# Shaping a nanobody against YcgZ

YcgZ is a small two-component-system connector protein from Erwiniaceae. The site considered here lay in the C-terminal half of its sequence and consisted of helical surfaces joined by a short loop.

Target sequence: MRNNTAGNPEAVNSSVTRLIMTSTPTQQETLGEIVVEILSAGKTLNRKSLCMSLLARADRASSAEVEQHYQKLIGLLLR

Starting nanobody (VHH): DVQLVESGGGLVQPGGSLRLSCAASESLSDFLHIAWYRQGPGEQRELVAVIMLEDLTAYADSVKGRFTISRDNAKNMVYLLMSNLRPEDTAVYYCNRLRRRPWGQGTQVTVSS

Predicted starting complex, target first:
């Protein structure tokens, strides 16, 4: 149910195209990854844990564009 | 970009305390976060503590319970209060927003008997 891309060639092609283009993920993709990461680690999901995960990623960013992506998300959560 | 200037380092004995200061050239209320990093001899710079808006704070495990980050928006200052210092805390300490931002000169902390 959650992953219906296995039976959907169009969804699979979109993922491959994004990887090939090496584009910055969407805000939804990033937040989804972080929520799963936090919950899988047994940590409490809240504004603090989200912001700290985003900050760690921003601090390790390999480019200014990736860094800005994470900082924008932190800004949304702290507003 | 904002200028961040570190100060307050020095020589201290094990078990001692020291407060580092980070002076910002612009209002701290406009920043989402400010962090302290440190770099020991032959090591990479590591994140030590961070303070965000709403006073959300986090610390590296190696300093948790001993270091306290705080800020004074009226003075445009961020502080790192270091207690129960150990020789392993010897490093140059820097304040910065993120690793990719320009680094200041840092302030040396030496913990030695």
């Amino acid at each position: 149910m959650r992953n219906n891309t296995a039976g959907n060639p169009e969804a699979v092609n979109s993922s491959v195209t994004r990887l090939i283009m090496t584009s910055t993920p969407t805000q939804q993709e990033t937040l989804g990854e972080i929520v799963v990461e936090i919950l899988s680690a047994g940590k409490t999901l809240n504004r603090k844990s989200l912001c700290m995960s985003l900050l760690a990623r921003a601090d390790r960013a390999s480019s200014a564009e990736v860094e800005q992506h994470y900082q924008k998300l932190i800004g949304l959560l702290l507003r | 970009d904002v200028q961040l200037v570190e100060s307050g380092g020095g020589l201290v004995q094990p078990g001692g305390s020291l407060r580092l200061s980070c002076a910002a050239s612009e209002s701290l209320s406009d920043f989402l976060h400010i962090a302290w990093y440190r770099q020991g001899p032959g090591e990479q710079r590591e994140l030590v503590a961070v303070i965000m808006l709403e006073d959300l704070t986090a610390y590296a495990d190696s300093v948790k319970g001993r270091f306290t980050i705080s800020r004074d928006n009226a003075k445009n200052m961020v502080y790192l209060l270091m207690s129960n210092l150990r020789p392993e805390d010897t490093a140059v300490y820097y304040c910065n927003r993120l690793r990719r931002r320009p680094w200041g000169q840092g302030t040396q902390v030496t913990v030695s008997s």

All structures and binding effects described here were computed, and none is an experimental observation. Numbering is sequential along each chain and follows no antibody scheme. YcgZ residues are marked "target", and all others belong to the nanobody.

The site had a largely nonpolar patch, target C51, M52, L55, I74, G75 and L78, bordered by the basic target R47 and K48. A more polar region around the loop included target D59, E67 and Q71. Each mutant was made from and compared with the current lead, initially the starting nanobody.

## CDR3 and the neighbouring loops

The first mutant combined V50P, L98V and R101K. V50 had rested on target M52 and L55, and L98 on target A58, D59, E67 and Q71, while R101 formed a salt bridge to target E67 and a hydrogen bond to target Q71. The predicted effect was strongly negative, and no reliable binding geometry emerged. Proline may have disturbed the strand at position 50, but its effect could not be separated from the others.

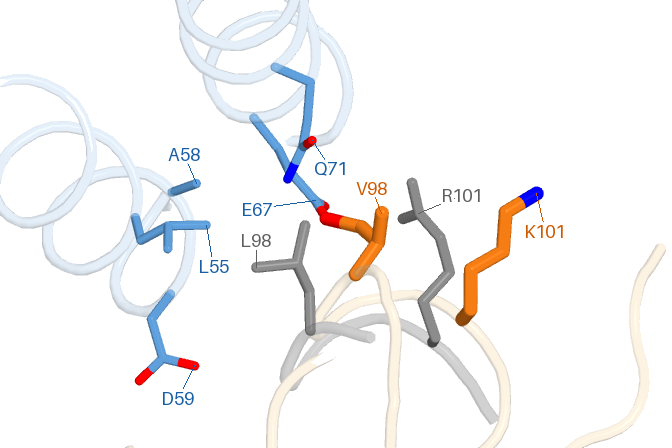
L98V and R101K near target D59, E67 and Q71, with old side chains in gray, new ones in orange and target residues in blue. Throughout, dashed lines are the polar contacts of just the one model drawn; the text goes by what most predictions agree on, which may be fewer bonds.

Next came L32D, V50I and L98G. L32 had covered target I74, G75 and L78, while V50 and L98 made the contacts just described. This mutant came out far behind in the prediction and could not be placed with confidence. A carboxylate facing nonpolar surface and the removal of a leucine side chain were both plausible costs.

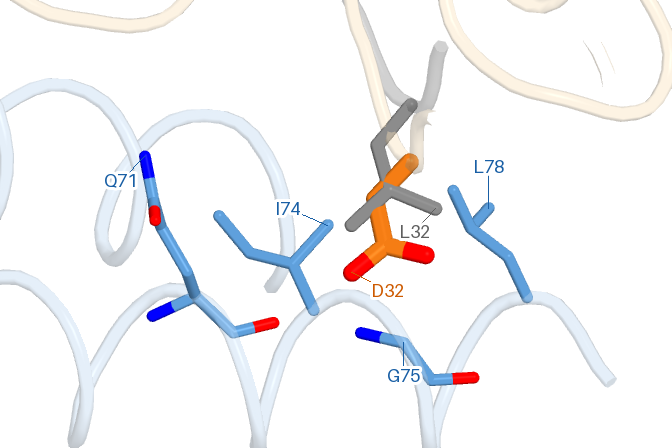
L32D beside target I74, G75 and L78.

L53I, L98F and R101S changed a leucine touching target L78 and two residues facing target E67 and Q71. The mutant was expected to be a weaker binder. I53 still met target L78 and F98 lay against target A58, E67 and Q71, but F98 missed target D59 and S101 made no lasting contact. The losses in CDR3 offered the likelier explanation.

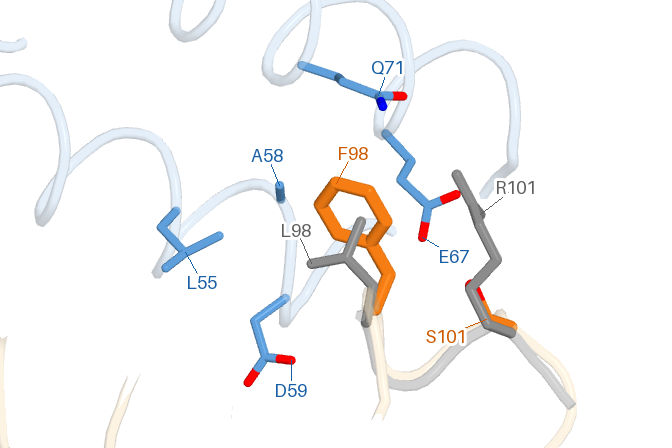
L98F and R101S with target A58, D59, E67 and Q71.

R99Y, made alone, replaced an arginine that lay against target D59 and held it through a salt bridge and a backbone hydrogen bond. It was predicted to be very damaging, and the binding mode became uncertain. In this sequence context, the charge pair apparently mattered.

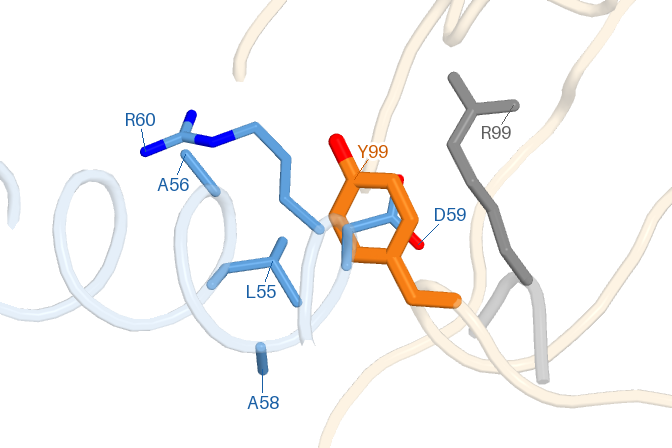
R99Y, overlaid on the earlier pose, near target A58, D59 and R60.

L98I, R99G and R101G altered the CDR3 residues that together engaged target A58, D59, E67 and Q71. A much weaker binder was expected, with no dependable model of the complex. The glycines removed positive charges facing acidic residues and probably loosened the loop too.

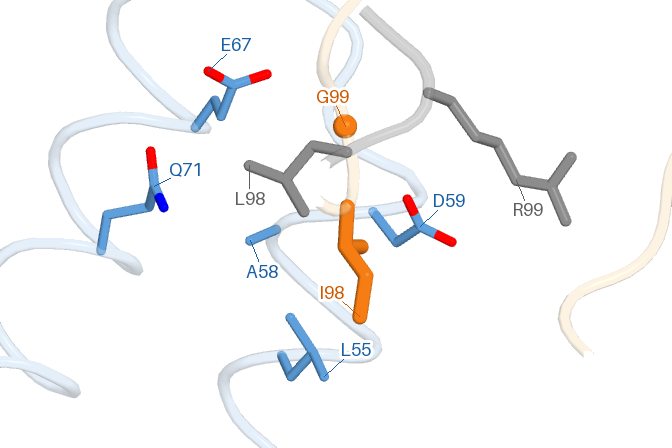
L98I and R99G, overlaid on the earlier pose, near target D59, E67 and Q71.

R101K was then tested by itself, at the contact with target E67 and Q71. Its predicted effect was strongly negative, leaving the nanobody without a well-defined position. Lysine keeps the charge but lacks arginine's flat, multiply hydrogen-bonding guanidinium group, so charge alone seemed insufficient here. This substitution could have accounted for the first mutant's result.

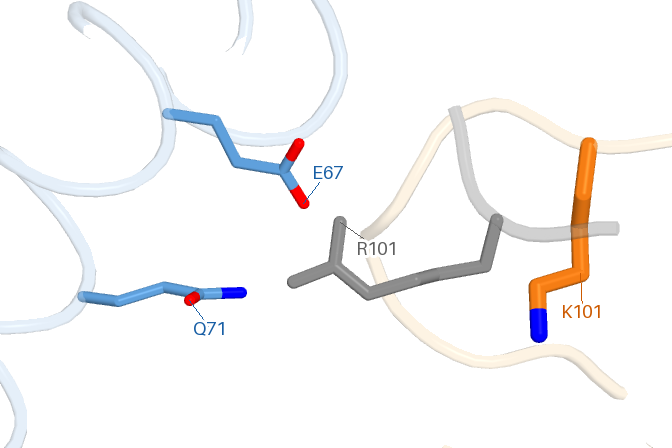
R101K facing target E67 and Q71.

L53K, A58L and L98R came together. L53 had touched target L78, the nanobody's A58 had touched target M52, and L98 had reached target A58, D59, E67 and Q71. The set was predicted to be harmful. L58 spread over target K48, C51 and M52, and R100 gained hydrogen bonds to the target loop's backbone, but K53 only grazed target L78 and R98 retained just target Q71. R99 lost its backbone hydrogen bond and R101 its salt bridge, suggesting that another arginine had unsettled CDR3.

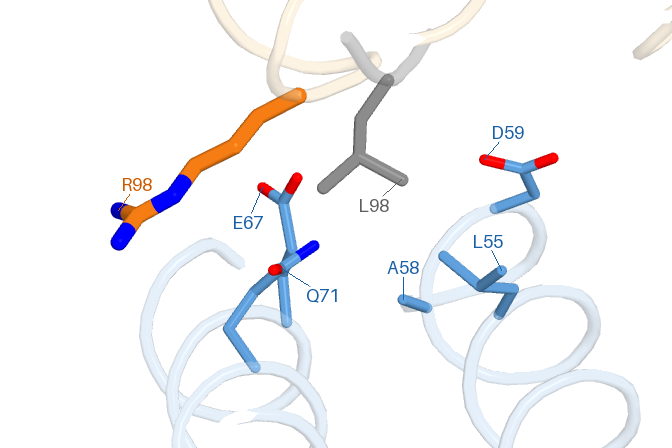
L98R among target A58, D59, E67 and Q71.

V50A, R99H and R101K shortened the valine on target M52 and L55 and replaced the arginines paired with target D59 and E67. The mutant fell far behind in the prediction, and its contacts could not be assigned. R101K might have been enough to cause this, so little could be inferred about the other two.

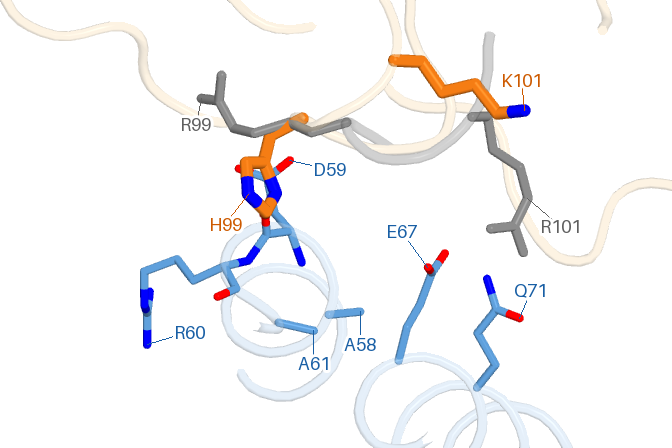
R99H and R101K near target D59, E67 and Q71.

## CDR2 and the helical surface

L56M changed a CDR2 residue that leaned on target K48. It was predicted to be helpful, and the mutant became the current lead. M56 kept that contact and also reached target M52, perhaps because its longer, unbranched side chain followed the helix surface more easily.

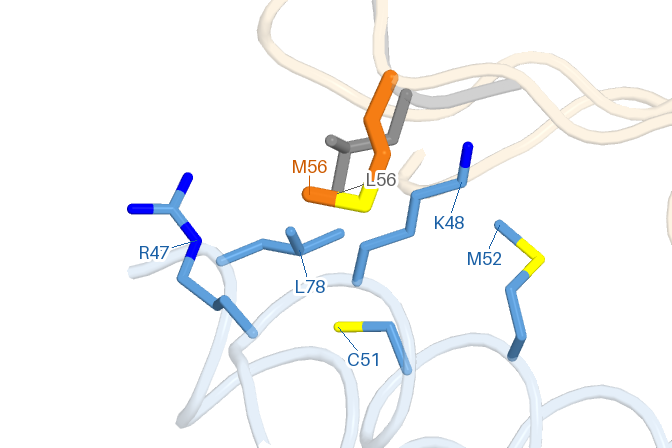
L56M alongside target R47, K48, C51 and M52.

The following mutant carried M52F, L98N and R99Y. The nanobody's M52 had sat among target C51, M52, L55 and L78, L98 had lain across target A58, D59, E67 and Q71, and R99 had paired with target D59. This combination came out far ahead in the prediction, and all three substitutions joined L56M in the current lead.

F52 nestled against target C51, M52, I74 and L78, and N98 hydrogen-bonded to target E67. Y99 gave up the salt bridge but kept the packing and backbone hydrogen bond with target D59. Elsewhere, H33 shifted from target L55 to target I74, L47 met target L55, M56 exchanged target M52 for target R47, and E54 lost a salt bridge to target R47.

An aromatic ring plausibly suited the nonpolar patch, and an amide the polar region, but neither was tested alone. R99Y by itself had been predicted to be very damaging, so its effect appeared to depend on its companions.

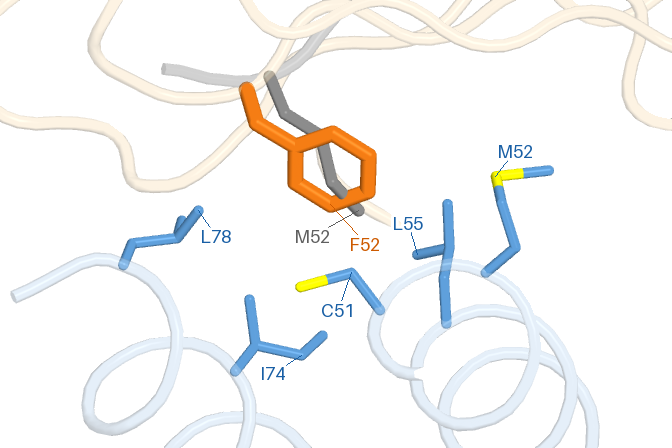
M52F amid target C51, M52, L55, I74 and L78.

## CDR1, CDR3 and the target loop

H33Y replaced a histidine that hydrogen-bonded to target Q71 and touched target I74. It was predicted to be harmless, without clear benefit, and was not retained. Y33 preserved both contacts and added target L55, while L32 reached target Q71. The backbones of Y99 and R100 bonded to target E67, and Y99 lost its bond to target D59. Either polar ring seemed able to serve at position 33.

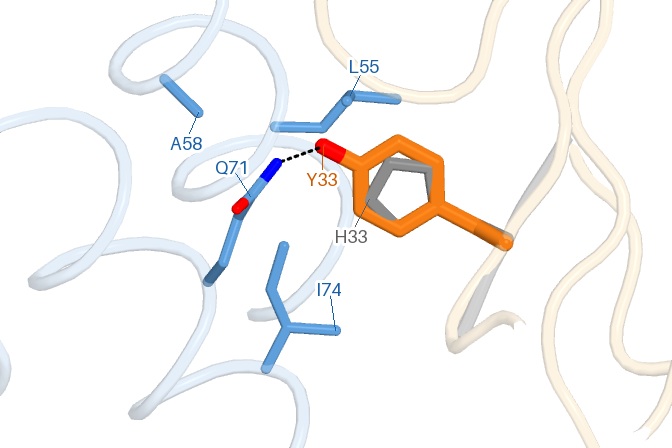
H33Y next to target L55, Q71 and I74.

M56W, Y99K and R100I followed. M56 had lain along target R47, K48 and C51, and Y99 against target D59, while R100 bonded to the backbone of target A61 and touched target S63 and E67. The predicted effect was large and negative. W56 met target R47, K48 and L78, and L53 lost target L78. K99 merely brushed target E67, and I100 touched only target A64. Losing the CDR3 hydrogen bonds probably contributed, although the bulky tryptophan may also have done so.

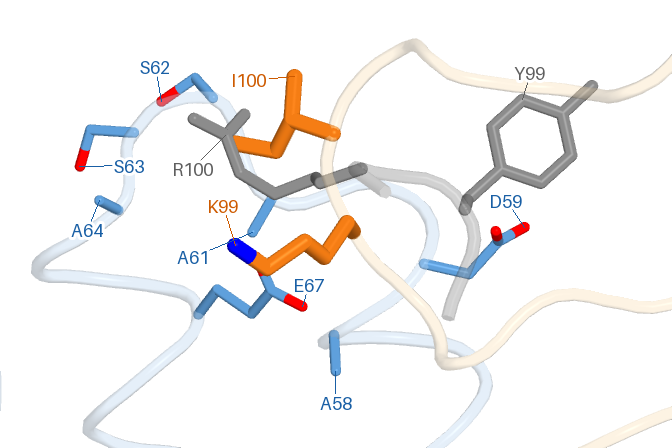
R100I and Y99K near target D59, A61, S63, A64 and E67.

R97E reversed the charge of a residue in marginal contact with target L55. It came out about level in the prediction, so the current lead kept R97. E97 was equally peripheral, which probably explained the indifference to charge.

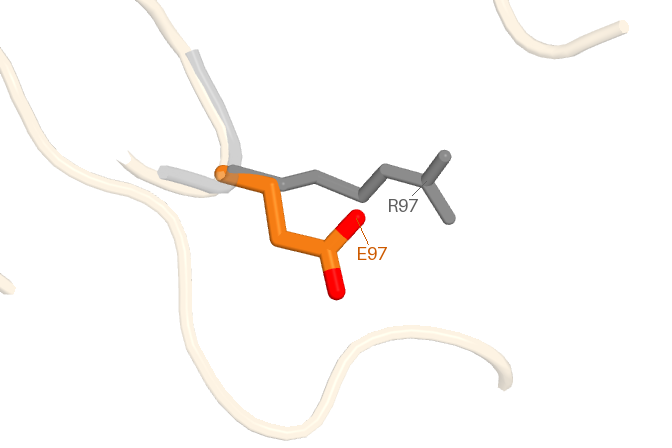
R97E, with no target residue close enough to be drawn.

A58L, Y99F and R100K changed an alanine resting on target K48 and M52, along with the residues holding target D59 and the target loop. The mutant was expected to be a far weaker binder, and no convincing complex was obtained. Lysine may have been a poor substitute for arginine at the loop, but the substitution responsible could not be identified.

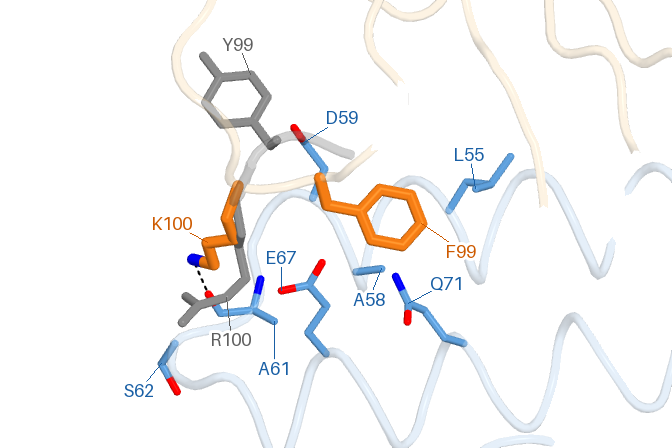
R100K and Y99F near target D59, A61, S62 and E67.

L32Y enlarged the side chain lying on target G75 and L78. It was predicted to be damaging. Y32 touched the same residues, so the contacts did not explain the result, though the larger, more polar ring may have fitted less comfortably.

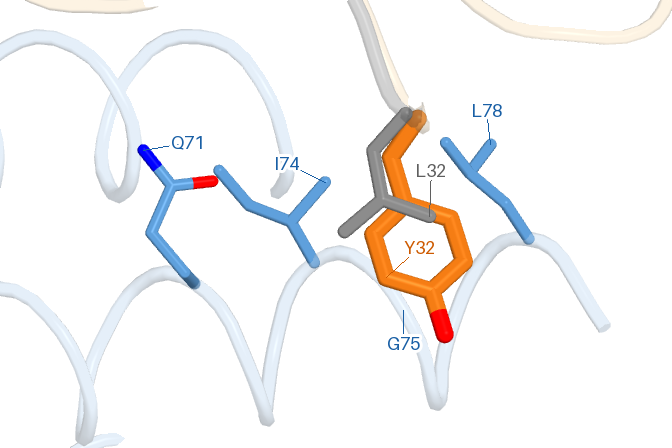
L32Y beside target I74, G75 and L78.

## The rim and centre of the interface

F31I, E54N and A58N were introduced together. Neither F31 nor E54 had a persistent contact in the current lead, whereas A58 touched target K48 and M52. The set was predicted to be advantageous, and all three substitutions were carried forward. I31 stayed off the target, N54 skimmed target R47 and L78, and N58 kept alanine's partners. R100 gained packing against target A61 and a hydrogen bond to the backbone of target S63, while L47 and L53 lost their contacts. The benefit may have been indirect, since the local contacts offered no clear explanation.

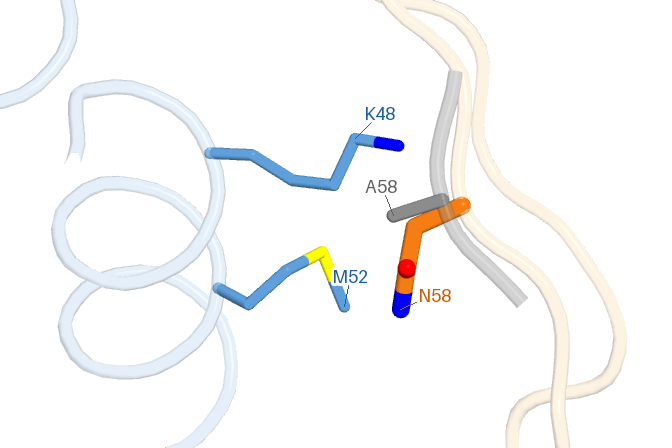
A58N with target K48 and M52.

Another mutant combined L32K, N98I and Y99F. L32 had covered target G75 and L78, and Y99 had held target D59. N98 by now hydrogen-bonded to target D59 and the backbone of target A58, and lay against target E67. The combination was predicted to be very harmful and gave no trustworthy geometry. Placing a charge on the nonpolar patch and removing the amide's hydrogen bonds were both possible causes.

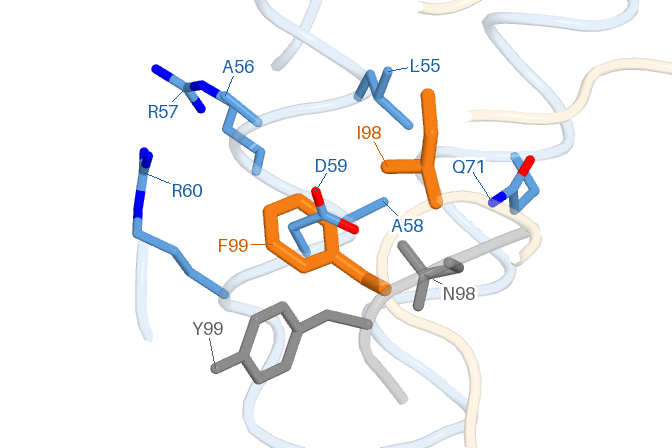
N98I and Y99F, overlaid on the earlier pose, near target A58, D59 and Q71.

F52L, R100P and R101W replaced the ring in the nonpolar patch, the arginine bonded to the backbone of target A61 and S63, and the arginine paired with target E67. This mutant came out far behind in the prediction, with its placement unresolved. It probably disturbed both regions at once, since leucine fills less space and proline cannot donate hydrogen bonds.

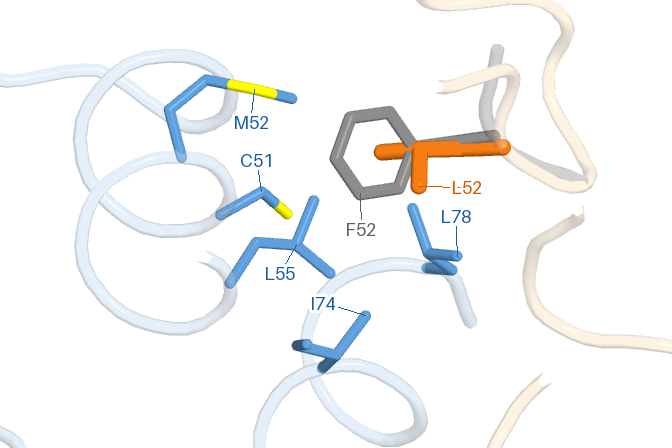
F52L amid target C51, M52, I74 and L78.

R101Q put a neutral amide in place of the arginine salt-bridged to target E67. It was predicted to be tolerated, with no clear gain, and the current lead stayed unchanged. Q101 scarcely reached target E67, while N98 moved its hydrogen bonding from target A58 and D59 to target E67. That shift may have compensated, something the starting L98 side chain could not have done when R101K was tried.

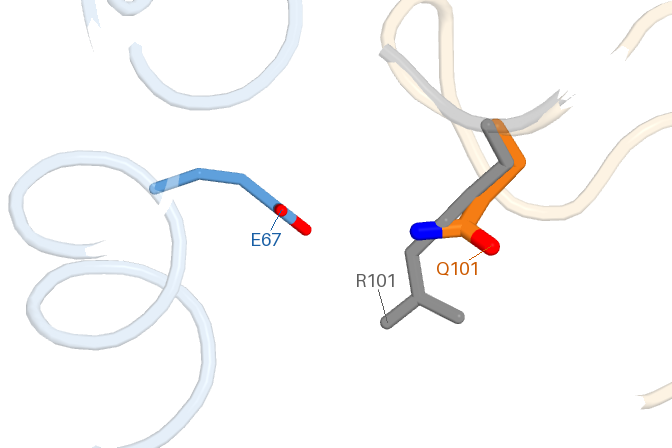
R101Q facing target E67.

## The whole interface

The best design overall carried F31I, M52F, E54N, L56M, A58N, L98N and R99Y. It was expected to be a much stronger binder than the starting nanobody, and its interface was modelled with confidence.

Final sequence: DVQLVESGGGLVQPGGSLRLSCAASESLSDILHIAWYRQGPGEQRELVAVIFLNDMTNYADSVKGRFTISRDNAKNMVYLLMSNLRPEDTAVYYCNRNYRRPWGQGTQVTVSS

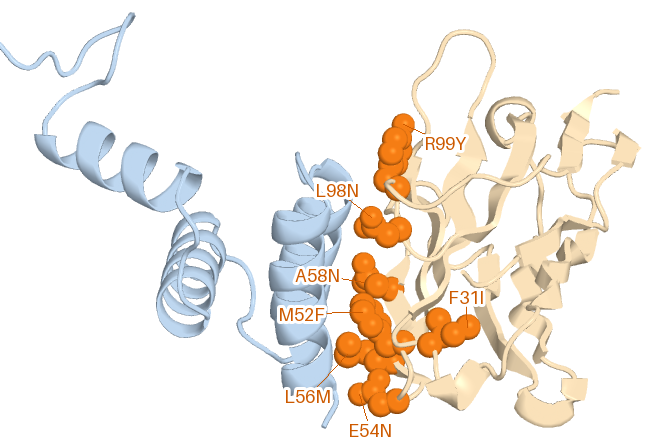
The final complex, with the target in pale blue, the nanobody in pale orange and side chains that differ from the start as orange spheres.

Over the nonpolar patch, the predictions favored well-fitted hydrophobic side chains: L32 on target G75 and L78, V50 on target M52 and L55, and F52 among target C51, M52, I74 and L78. At its edge they favored a flexible methionine at position 56, the only substitution predicted to help on its own. Position 58 accommodated asparagine, and position 33 accepted histidine or tyrosine as a partner for target Q71.

In the polar region, they favored hydrogen bonding from N98 and the Y99 backbone around target D59, a pairing adopted together with F52, and from R100 to the target loop. Y37 also bonded to target D59, and the T57 backbone to target K48, although neither position was varied. R101 paired with target E67, but glutamine was tolerated there in the final background.

The predictions argued against tyrosine at position 32 and, in the starting background, against R101K or R99Y alone. With less certainty about individual causes, they also disfavored combinations that put a charge at position 32, introduced glycine or proline at contact positions, or replaced the arginine at position 100.